Mutating a Minibinder Against a DUF222 Protein

The target was a DUF222 domain-containing protein from Streptomycetaceae, or possibly one domain of it.

Target sequence: MNSADRLSRVDALLGIAVDGAAAAIPGGPGDVSAPHNRAAAFLLRRALEDRLDSILGARHPVLLRCAARTRIAWLAQHVGTASAGRYATTWHCLSLACHYHRSVLPPTRAELRGWRDDVAAVLRELPTP

Starting binder sequence: MSDEKKKFYEDVFRDVVESLFDEVEFENLSDEEVEKIKEELFEAARKGDIEELRKILEKIKVNPKQREKLFSQIEDNLLPLIKNILNQ

This is the structural model for those sequences.
Amino acid sequence: MNSADRLSRVDALLGIAVDGAAAAIPGGPGDVSAPHNRAAAFLLRRALEDRLDSILGARHPVLLRCAARTRIAWLAQHVGTASAGRYATTWHCLSLACHYHRSVLPPTRAELRGWRDDVAAVLRELPTP
Amino acid sequence: MSDEKKKFYEDVFRDVVESLFDEVEFENLSDEEVEKIKEELFEAARKGDIEELRKILEKIKVNPKQREKLFSQIEDNLLPLIKNILNQ
């Protein structure tokens, strides 16, 4: 699946959540938007990671087995600290949203749409592998 | 449920499984073995077979905290999506 397909699926997930959420307590067991919103966060993070993995697979495959911090540090040396910083910030926000904790509210649709736009912008800045 | 909608949720489910497995350090498993476990999880989840999901996760050689976290994430994030596959 390519990154454009993932962004389209995020848009569909966020649209579906609207149709089913009217009666449910936000974040509660009946809130059908929460699983769709969490899934959207995973897809967005994966879109970023797949692009970096493709770049690394072509240019420095040893780093595919390294932690995200190491891979991001390489990206900063390769594309500059501004673009790598936007990648890192967006990835960090999405990683927090992906980590479940039942005392933490799921991300809102508005947050996810903002992150969706941030992901799209980062993907336009990064080189093609 | 239309085949298009079913395929949509299956693709989303697979991406979430891939994302969850990227966060886990597996002990003494090859990439091929990890891929087979993911396919087994995908098939068990498609069927809504919680007992098979638990059995698959108990076979994974990871520390107990990672195993419980992985199962909790599957239960909270994936099982509700599967209801959309099975109910539509």
């Amino acid at each position: 699946m390519n990154s454009a397909d993932r962004l389209s699926r995020v848009d569909a997930l966020l649209g579906i959540a609207v149709d089913g959420a009217a009666a449910a307590i936000p974040g509660g067991p009946g809130d059908v938007s929460a699983p769709h919103n969490r899934a959207a966060a995973f897809l967005l993070r994966r879109a970023l990671e797949d692009r970096l993995d493709s770049i690394l697979g072509a240019r420095h495959p040893v780093l595919l087995r390294c932690a995200a911090r190491t891979r991001i540090a390489w990206l900063a040396q390769h594309v500059g600290t501004a673009s790598a910083g936007r990648y890192a910030t967006t990835w960090h926000c999405l990683s927090l949203a992906c980590h479940y904790h039942r005392s933490v509210l799921p991300p809102t649709r508005a947050e996810l749409r903002g992150w969706r736009d941030d992901v799209a912008a980062v993907l336009r800045e990064l080189p093609t592998p | 449920m239309s085949d298009e909608k079913k395929k949509f949720y299956e693709d989303v489910f697979r991406d979430v499984v891939e994302s969850l497995f990227d966060e886990v350090e597996f002990e003494n498993l090859s990439d091929e073995e990890v891929e087979k476990i993911k396919e087994e999880l995908f098939e068990a989840a498609r069927k809504g077979d919680i007992e098979e999901l638990r059995k698959i996760l108990e076979k994974i050689k990871v520390n107990p905290k990672q195993r419980e976290k992985l199962f909790s994430q599957i239960e909270d994030n994936l099982l509700p999506l599967i209801k959309n596959i099975l109910n539509q």

All structures and effects on binding described here were computed, and none was measured.

The first variant, V16A+L20F in binder helix 1, was predicted to be severely damaging. In the starting design, which served as the reference, both residues lay against target F42, and V16 also touched A39. The variant could not be placed reliably on the target. Shrinking one side chain while enlarging its neighbor may have spoiled the fit around F42.

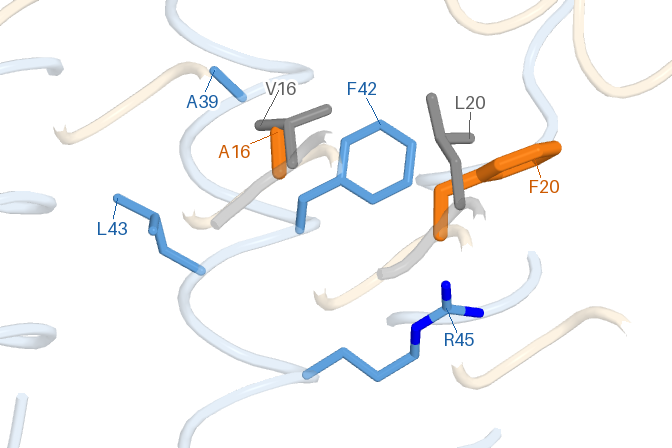
V16A+L20F near target A39, F42 and L43, with old side chains in gray, new ones in orange and target residues in blue. Each close-up shows one of several predicted models, with close polar atoms joined by dashes; only those that persist from model to model count as bonds in the text.

D11L+S19I+D22H, also in helix 1, was predicted to be damaging. I19 gained nonpolar contacts with target L43 and R46 but lacked the serine's hydrogen bond to R45. Replacing the aspartates removed their salt bridges to target R9 and R46, a plausible cost against so many arginines.

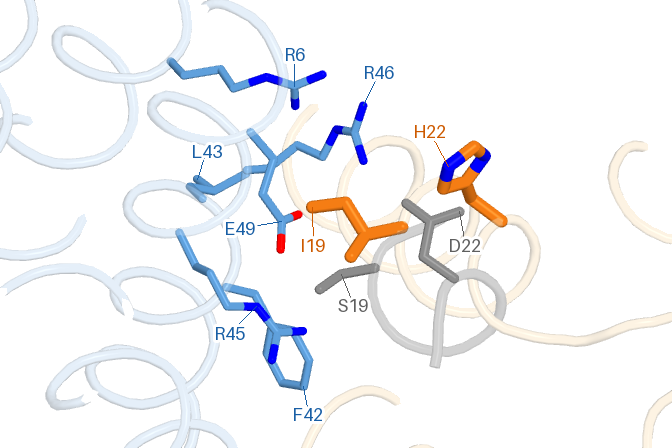
S19I and D22H with target F42, L43, R45, R46 and E49.

The prediction for S19V+D76E was advantageous. Valine gave up the hydrogen bond to target R45 but packed against F42, R45 and R46, while E76 in helix 4 turned a glancing contact with target Y100 into a closer one. Arginine has a hydrocarbon stem that can shelter a small nonpolar group, and the added packing may have outweighed the loss of two salt bridges to R46. This variant became the reference.

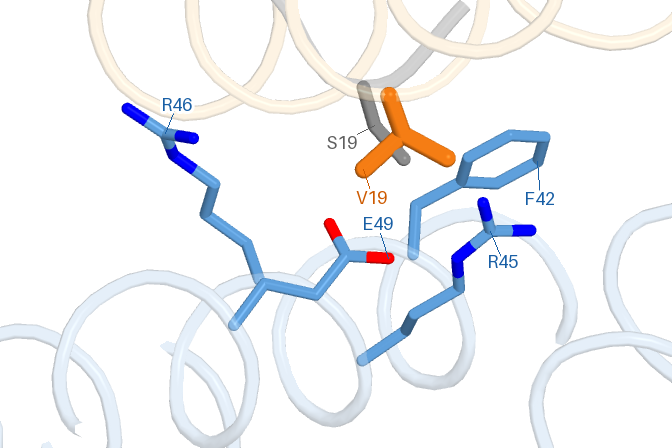
S19V with target F42, R45, R46 and E49.

E76F+P80V in helix 4 was predicted to be severely damaging. F76 reached target R38 as well as Y100, and V80 touched P35 as the proline had. Binder D15 lost its contact with target L43, but these small shifts did not explain so large a decline.

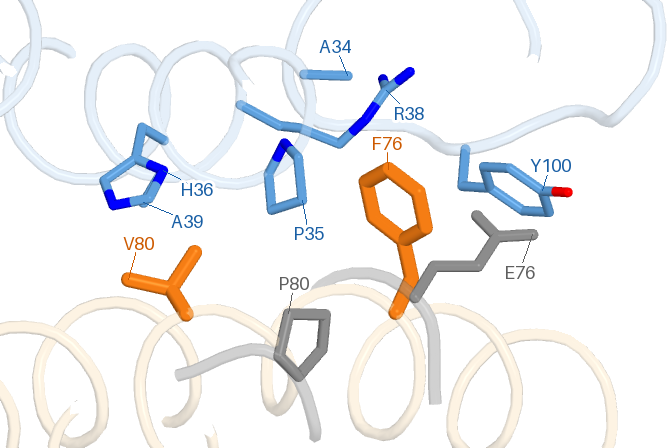
E76F+P80V with target P35, R38 and Y100.

Severe damage was also predicted for D15M+L81V, which yielded no dependable model of the complex. D15 in helix 1 had formed a salt bridge with target R6 and rested against L43 and R46, whereas L81 in helix 4 only grazed A39. Removing a negative charge between two arginines was the likelier cause, although the mutations were not separated.

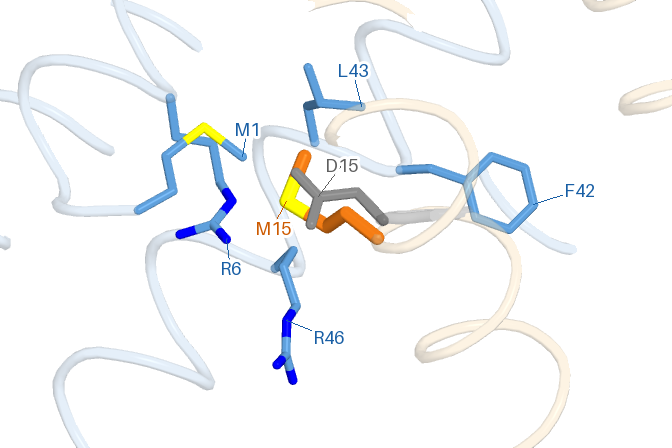
D15M, overlaid on the reference pose, with target R6, L43 and R46.

Y9R+D22E in helix 1 was predicted to be highly damaging. Y9 had both packed against target H36 and hydrogen bonded to it, but arginine found no lasting partner. E22 only brushed target R45, E49 and R71, apparently offering little in return for the lost tyrosine contact.

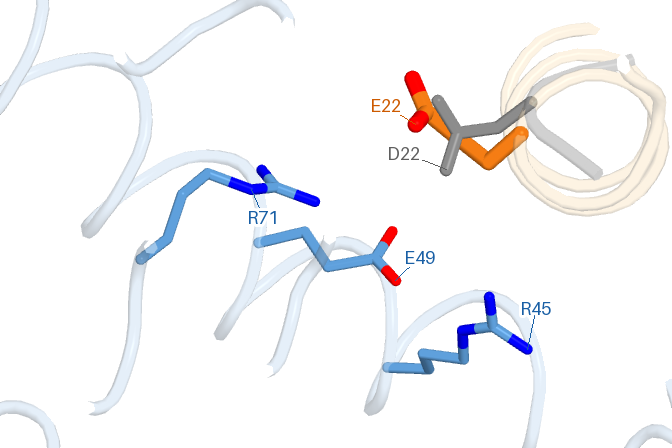
D22E with target R45, E49 and R71.

The combination D11E+V19I+P80Q was predicted to be damaging. E11 kept the salt bridge to target R9, and Q80 still met P35. Isoleucine at 19 touched target L43 in place of R45, and binder D15 lost its salt bridge to R6, suggesting that helix 1 sat less favorably.

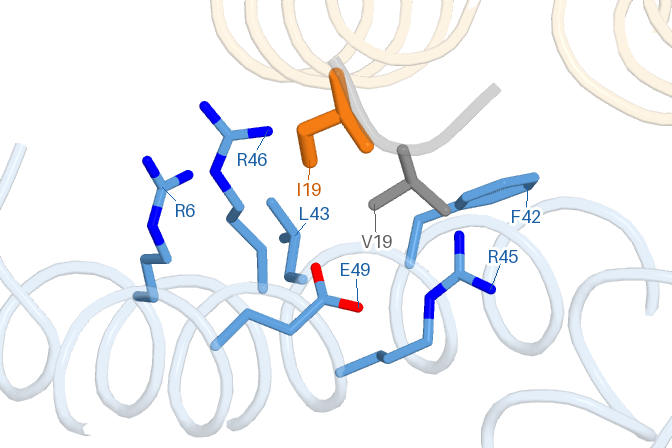
V19I with target R6, F42, L43, R45 and R46.

For V19I+L20F+Q88I, the predicted effect was severely damaging. I19 and F20 both touched target F42, but position 19 again lost R45, and binder D15 lost packing against R6 and R46. At the binder's C terminus, I88 gave up a faint contact with target P26. Two enlarged neighbors may have crowded the F42 surface.

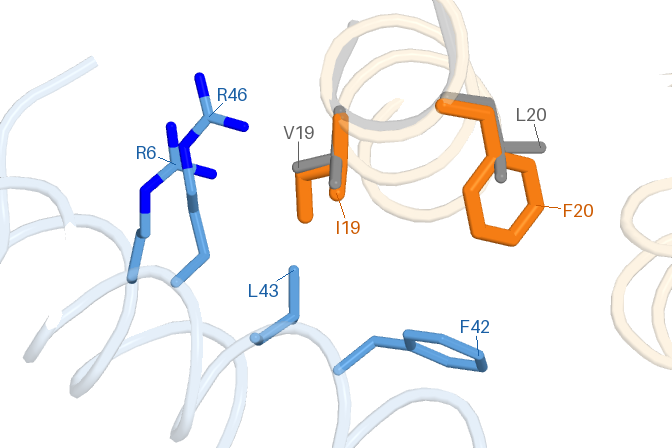
V19I and L20F with target R6, F42, L43 and R46, the reference binder overlaid on the variant's pose.

K5H+L20V+E23R in helix 1 was predicted to be damaging. H5 kept target P26 and added G27, and V20 stayed on F42. The charge reversal at 23 removed a salt bridge to target R45 and a hydrogen bond to H99. The new arginine bonded to the backbone of target C66 but lay near R71, where repulsion was likely.

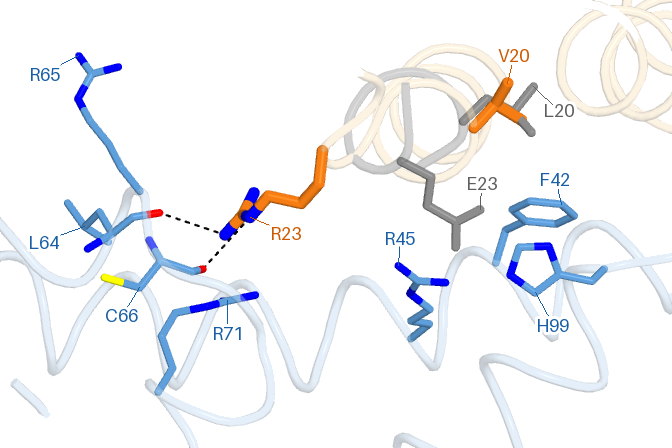
E23R and L20V with target F42, R45, C66, R71 and H99.

D22N+E23D+Q73K was predicted to be advantageous. D22 had sat close to the like charge of target E49, and neutral asparagine replaced that probable repulsion with a hydrogen bond. The shorter D23 preserved both polar links to target R45 and H99, while K73 in helix 4 settled against H99. Binder E4 and F8 also gained contact with target P26. All three mutations entered the reference, with their separate contributions unknown.

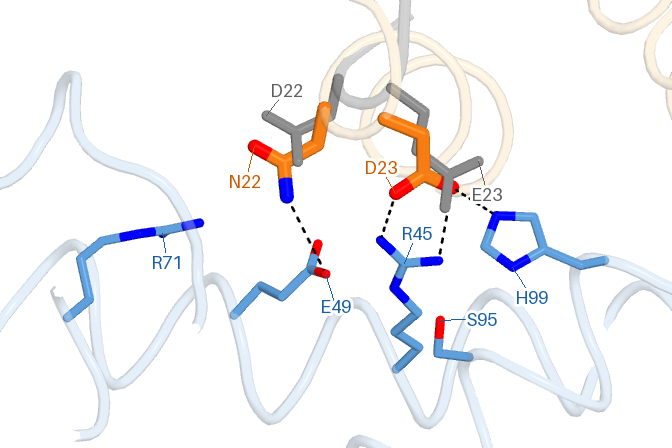
E23D and D22N with target R45, E49 and H99.

V16F+D31E had a damaging predicted effect. E31 in helix 2 maintained the salt bridge to target R65. F16 still touched target F42, but binder L20 no longer did, and binder V12 lost L13 and L43. The ring may have been too bulky to let its neighbors pack.

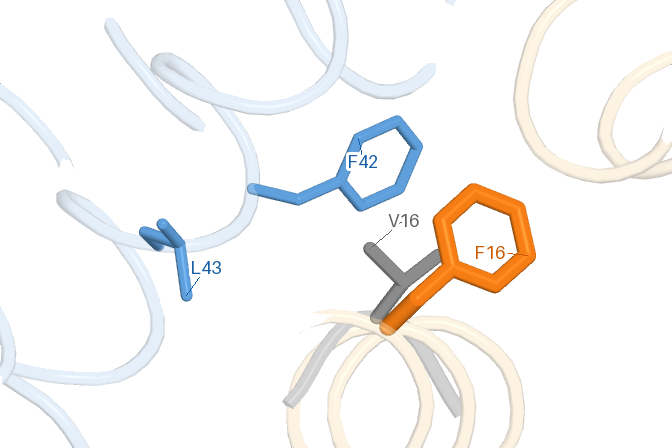
V16F with target F42 and L43.

K5L+D23Q was predicted to be strongly damaging. K5 had touched target P26 and hydrogen bonded to the G28 backbone, whereas leucine made no stable contact, and binder E4 and F8 also left that loop. Q23 rested against target R45 without the salt bridge or the bond to H99. Either set of losses could have contributed.

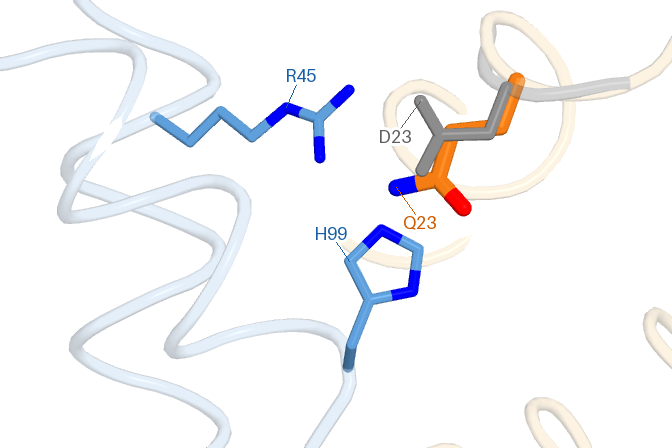
D23Q with target R45 and H99.

M1I+E4D+D11E, near the binder's N terminus, was predicted to be tolerated, with no clear gain or loss. Positions 1, 4, 5 and 8 all lost touch with target P26, although F8 picked up target I16. E11 packed against target R9 without a salt bridge. The P26 contacts and this bridge therefore appeared dispensable here. The reference was unchanged.

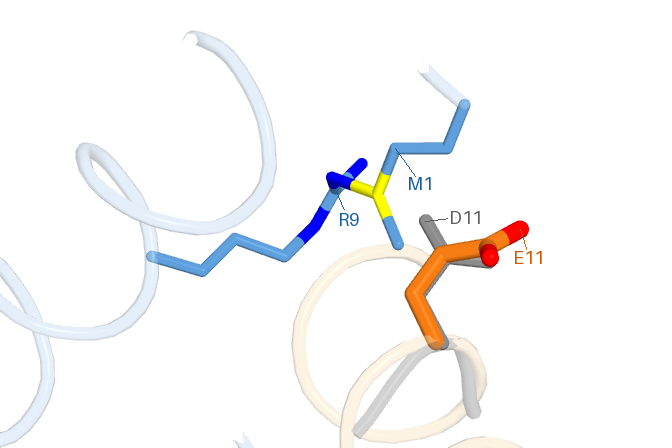
D11E with target M1 and R9.

In helix 4, K73I+L81K was predicted to be severely damaging. Position 73 exchanged target H99 for F42, and K81 lay against P35, while binder N77 and P80 lost their own contacts with F42 and P35. The new side chains seemed to displace existing packing, and the lysine brought a charge to a nonpolar proline ring.

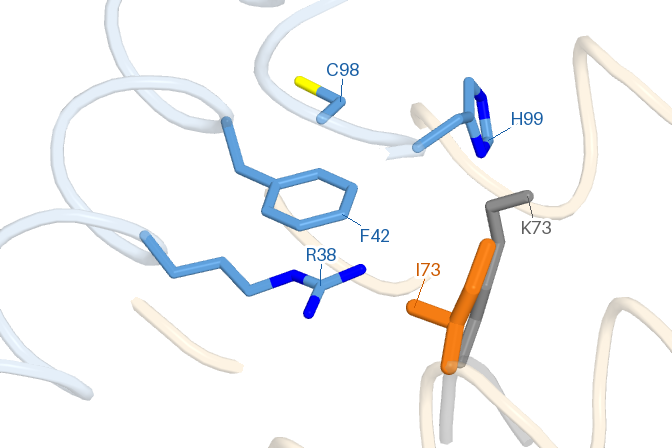
K73I with target R38, F42 and H99.

The double mutation V12A+V19A was predicted to be highly damaging, and no reliable binding arrangement emerged. V12 in helix 1 had covered target L13 and L43, and V19 had covered F42, R45 and R46. Alanines were probably too small to fill these spaces.

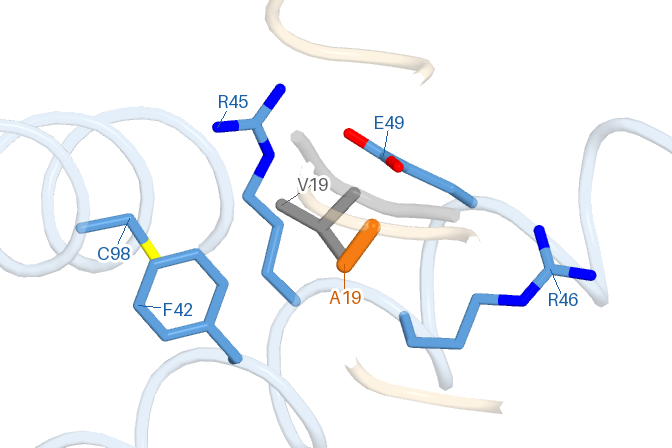
V19A, overlaid on the reference pose, with target F42, R45 and R46.

E4D+V19L was predicted to be severely damaging. L19 kept target F42 and R45 but lost R46, and binder residues 4, 5 and 8 lost P26. Because E4D and the same loop losses had been tolerated earlier, the leucine was the more likely culprit.

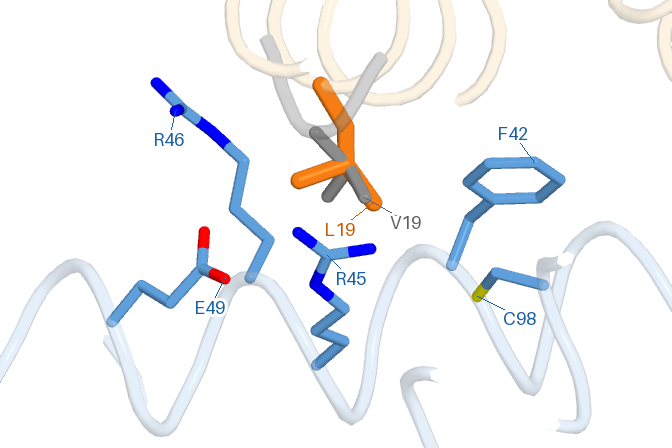
V19L with target F42, R45 and R46.

With D15E+V19L, the prediction was likewise severely damaging. E15 formed salt bridges to both target R6 and R46, and L19 retained all of the valine's partners, although binder V12 lost target L43. These contacts did not readily explain the result, but two longer side chains may have fitted poorly despite reaching suitable partners.

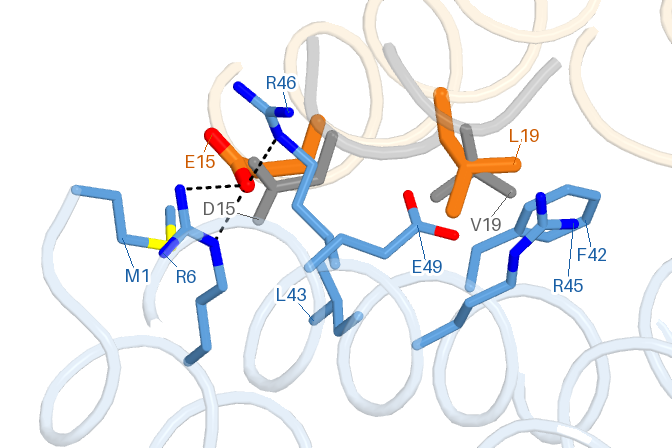
D15E+V19L with target R6, F42, L43, R45 and R46.

M1A+V16I was predicted to be advantageous. Binder M1 had only skimmed target P26, and alanine made no persistent contact. I16 reached target A39 as well as F42, and binder L81 gained P35, although V12 lost L13. One extra methylene group plausibly filled space without the bulk of a ring. Both mutations were carried into the reference.

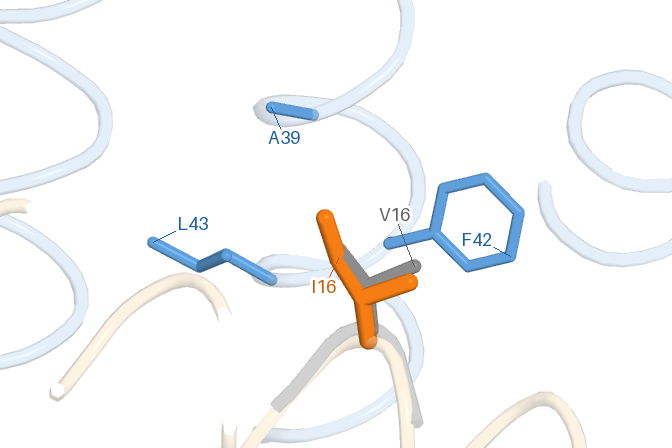
V16I with target A39, F42 and L43.

D23N+D31E was predicted to be damaging. E31 again held the salt bridge to target R65, but N23 scarcely touched R45 and lost the hydrogen bond to H99. Binder N77 gained a hydrogen bond to target R38. Since asparagine matches aspartate in size, the missing charge was a likely cause, though D31E was never tested alone.

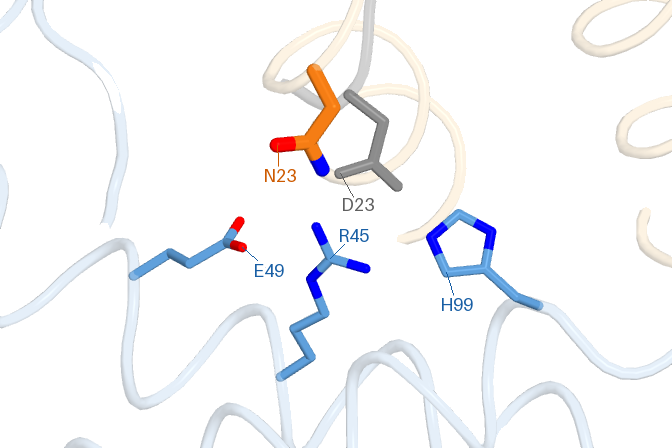
D23N with target R45, E49 and H99.

The best design overall carried M1A+V16I+S19V+D22N+E23D+Q73K+D76E. It had a confidently modelled interface and was predicted to be far better than the starting binder.

Final binder sequence: ASDEKKKFYEDVFRDIVEVLFNDVEFENLSDEEVEKIKEELFEAARKGDIEELRKILEKIKVNPKQREKLFSKIEENLLPLIKNILNQ

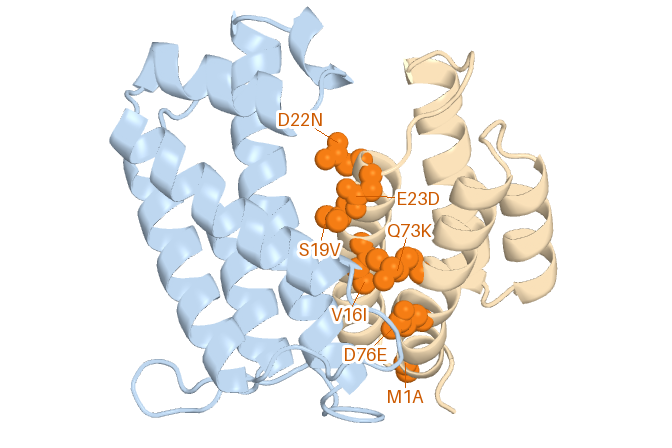
The final complex, with the target in pale blue, the binder in pale orange and side chains that differ from the start as orange spheres.

Against this target, the predictions favored a closely fitted nonpolar face on binder helix 1, with V12, I16, V19 and L20 covering target A39, F42 and L43 and the stems of R45 and R46. Around it they favored aspartates at 15 and 23, facing target R6 and R45, a neutral hydrogen-bonding residue at 22 opposite E49, and tyrosine at 9 against H36. Binder D31 paired with target R65, while K73, N77, P80 and L81 in helix 4 lay against H99, F42 and P35.

Because mutations always came in groups, the preferences at single positions remained inferences. The predictions argued against alanines in the nonpolar face, phenylalanine at 16 or 20, anything larger than valine at 19, and loss of the negative charge at 15 or 23. They left the most freedom at the binder's N terminus, and they did not reward a new contact consistently when neighboring residues lost theirs.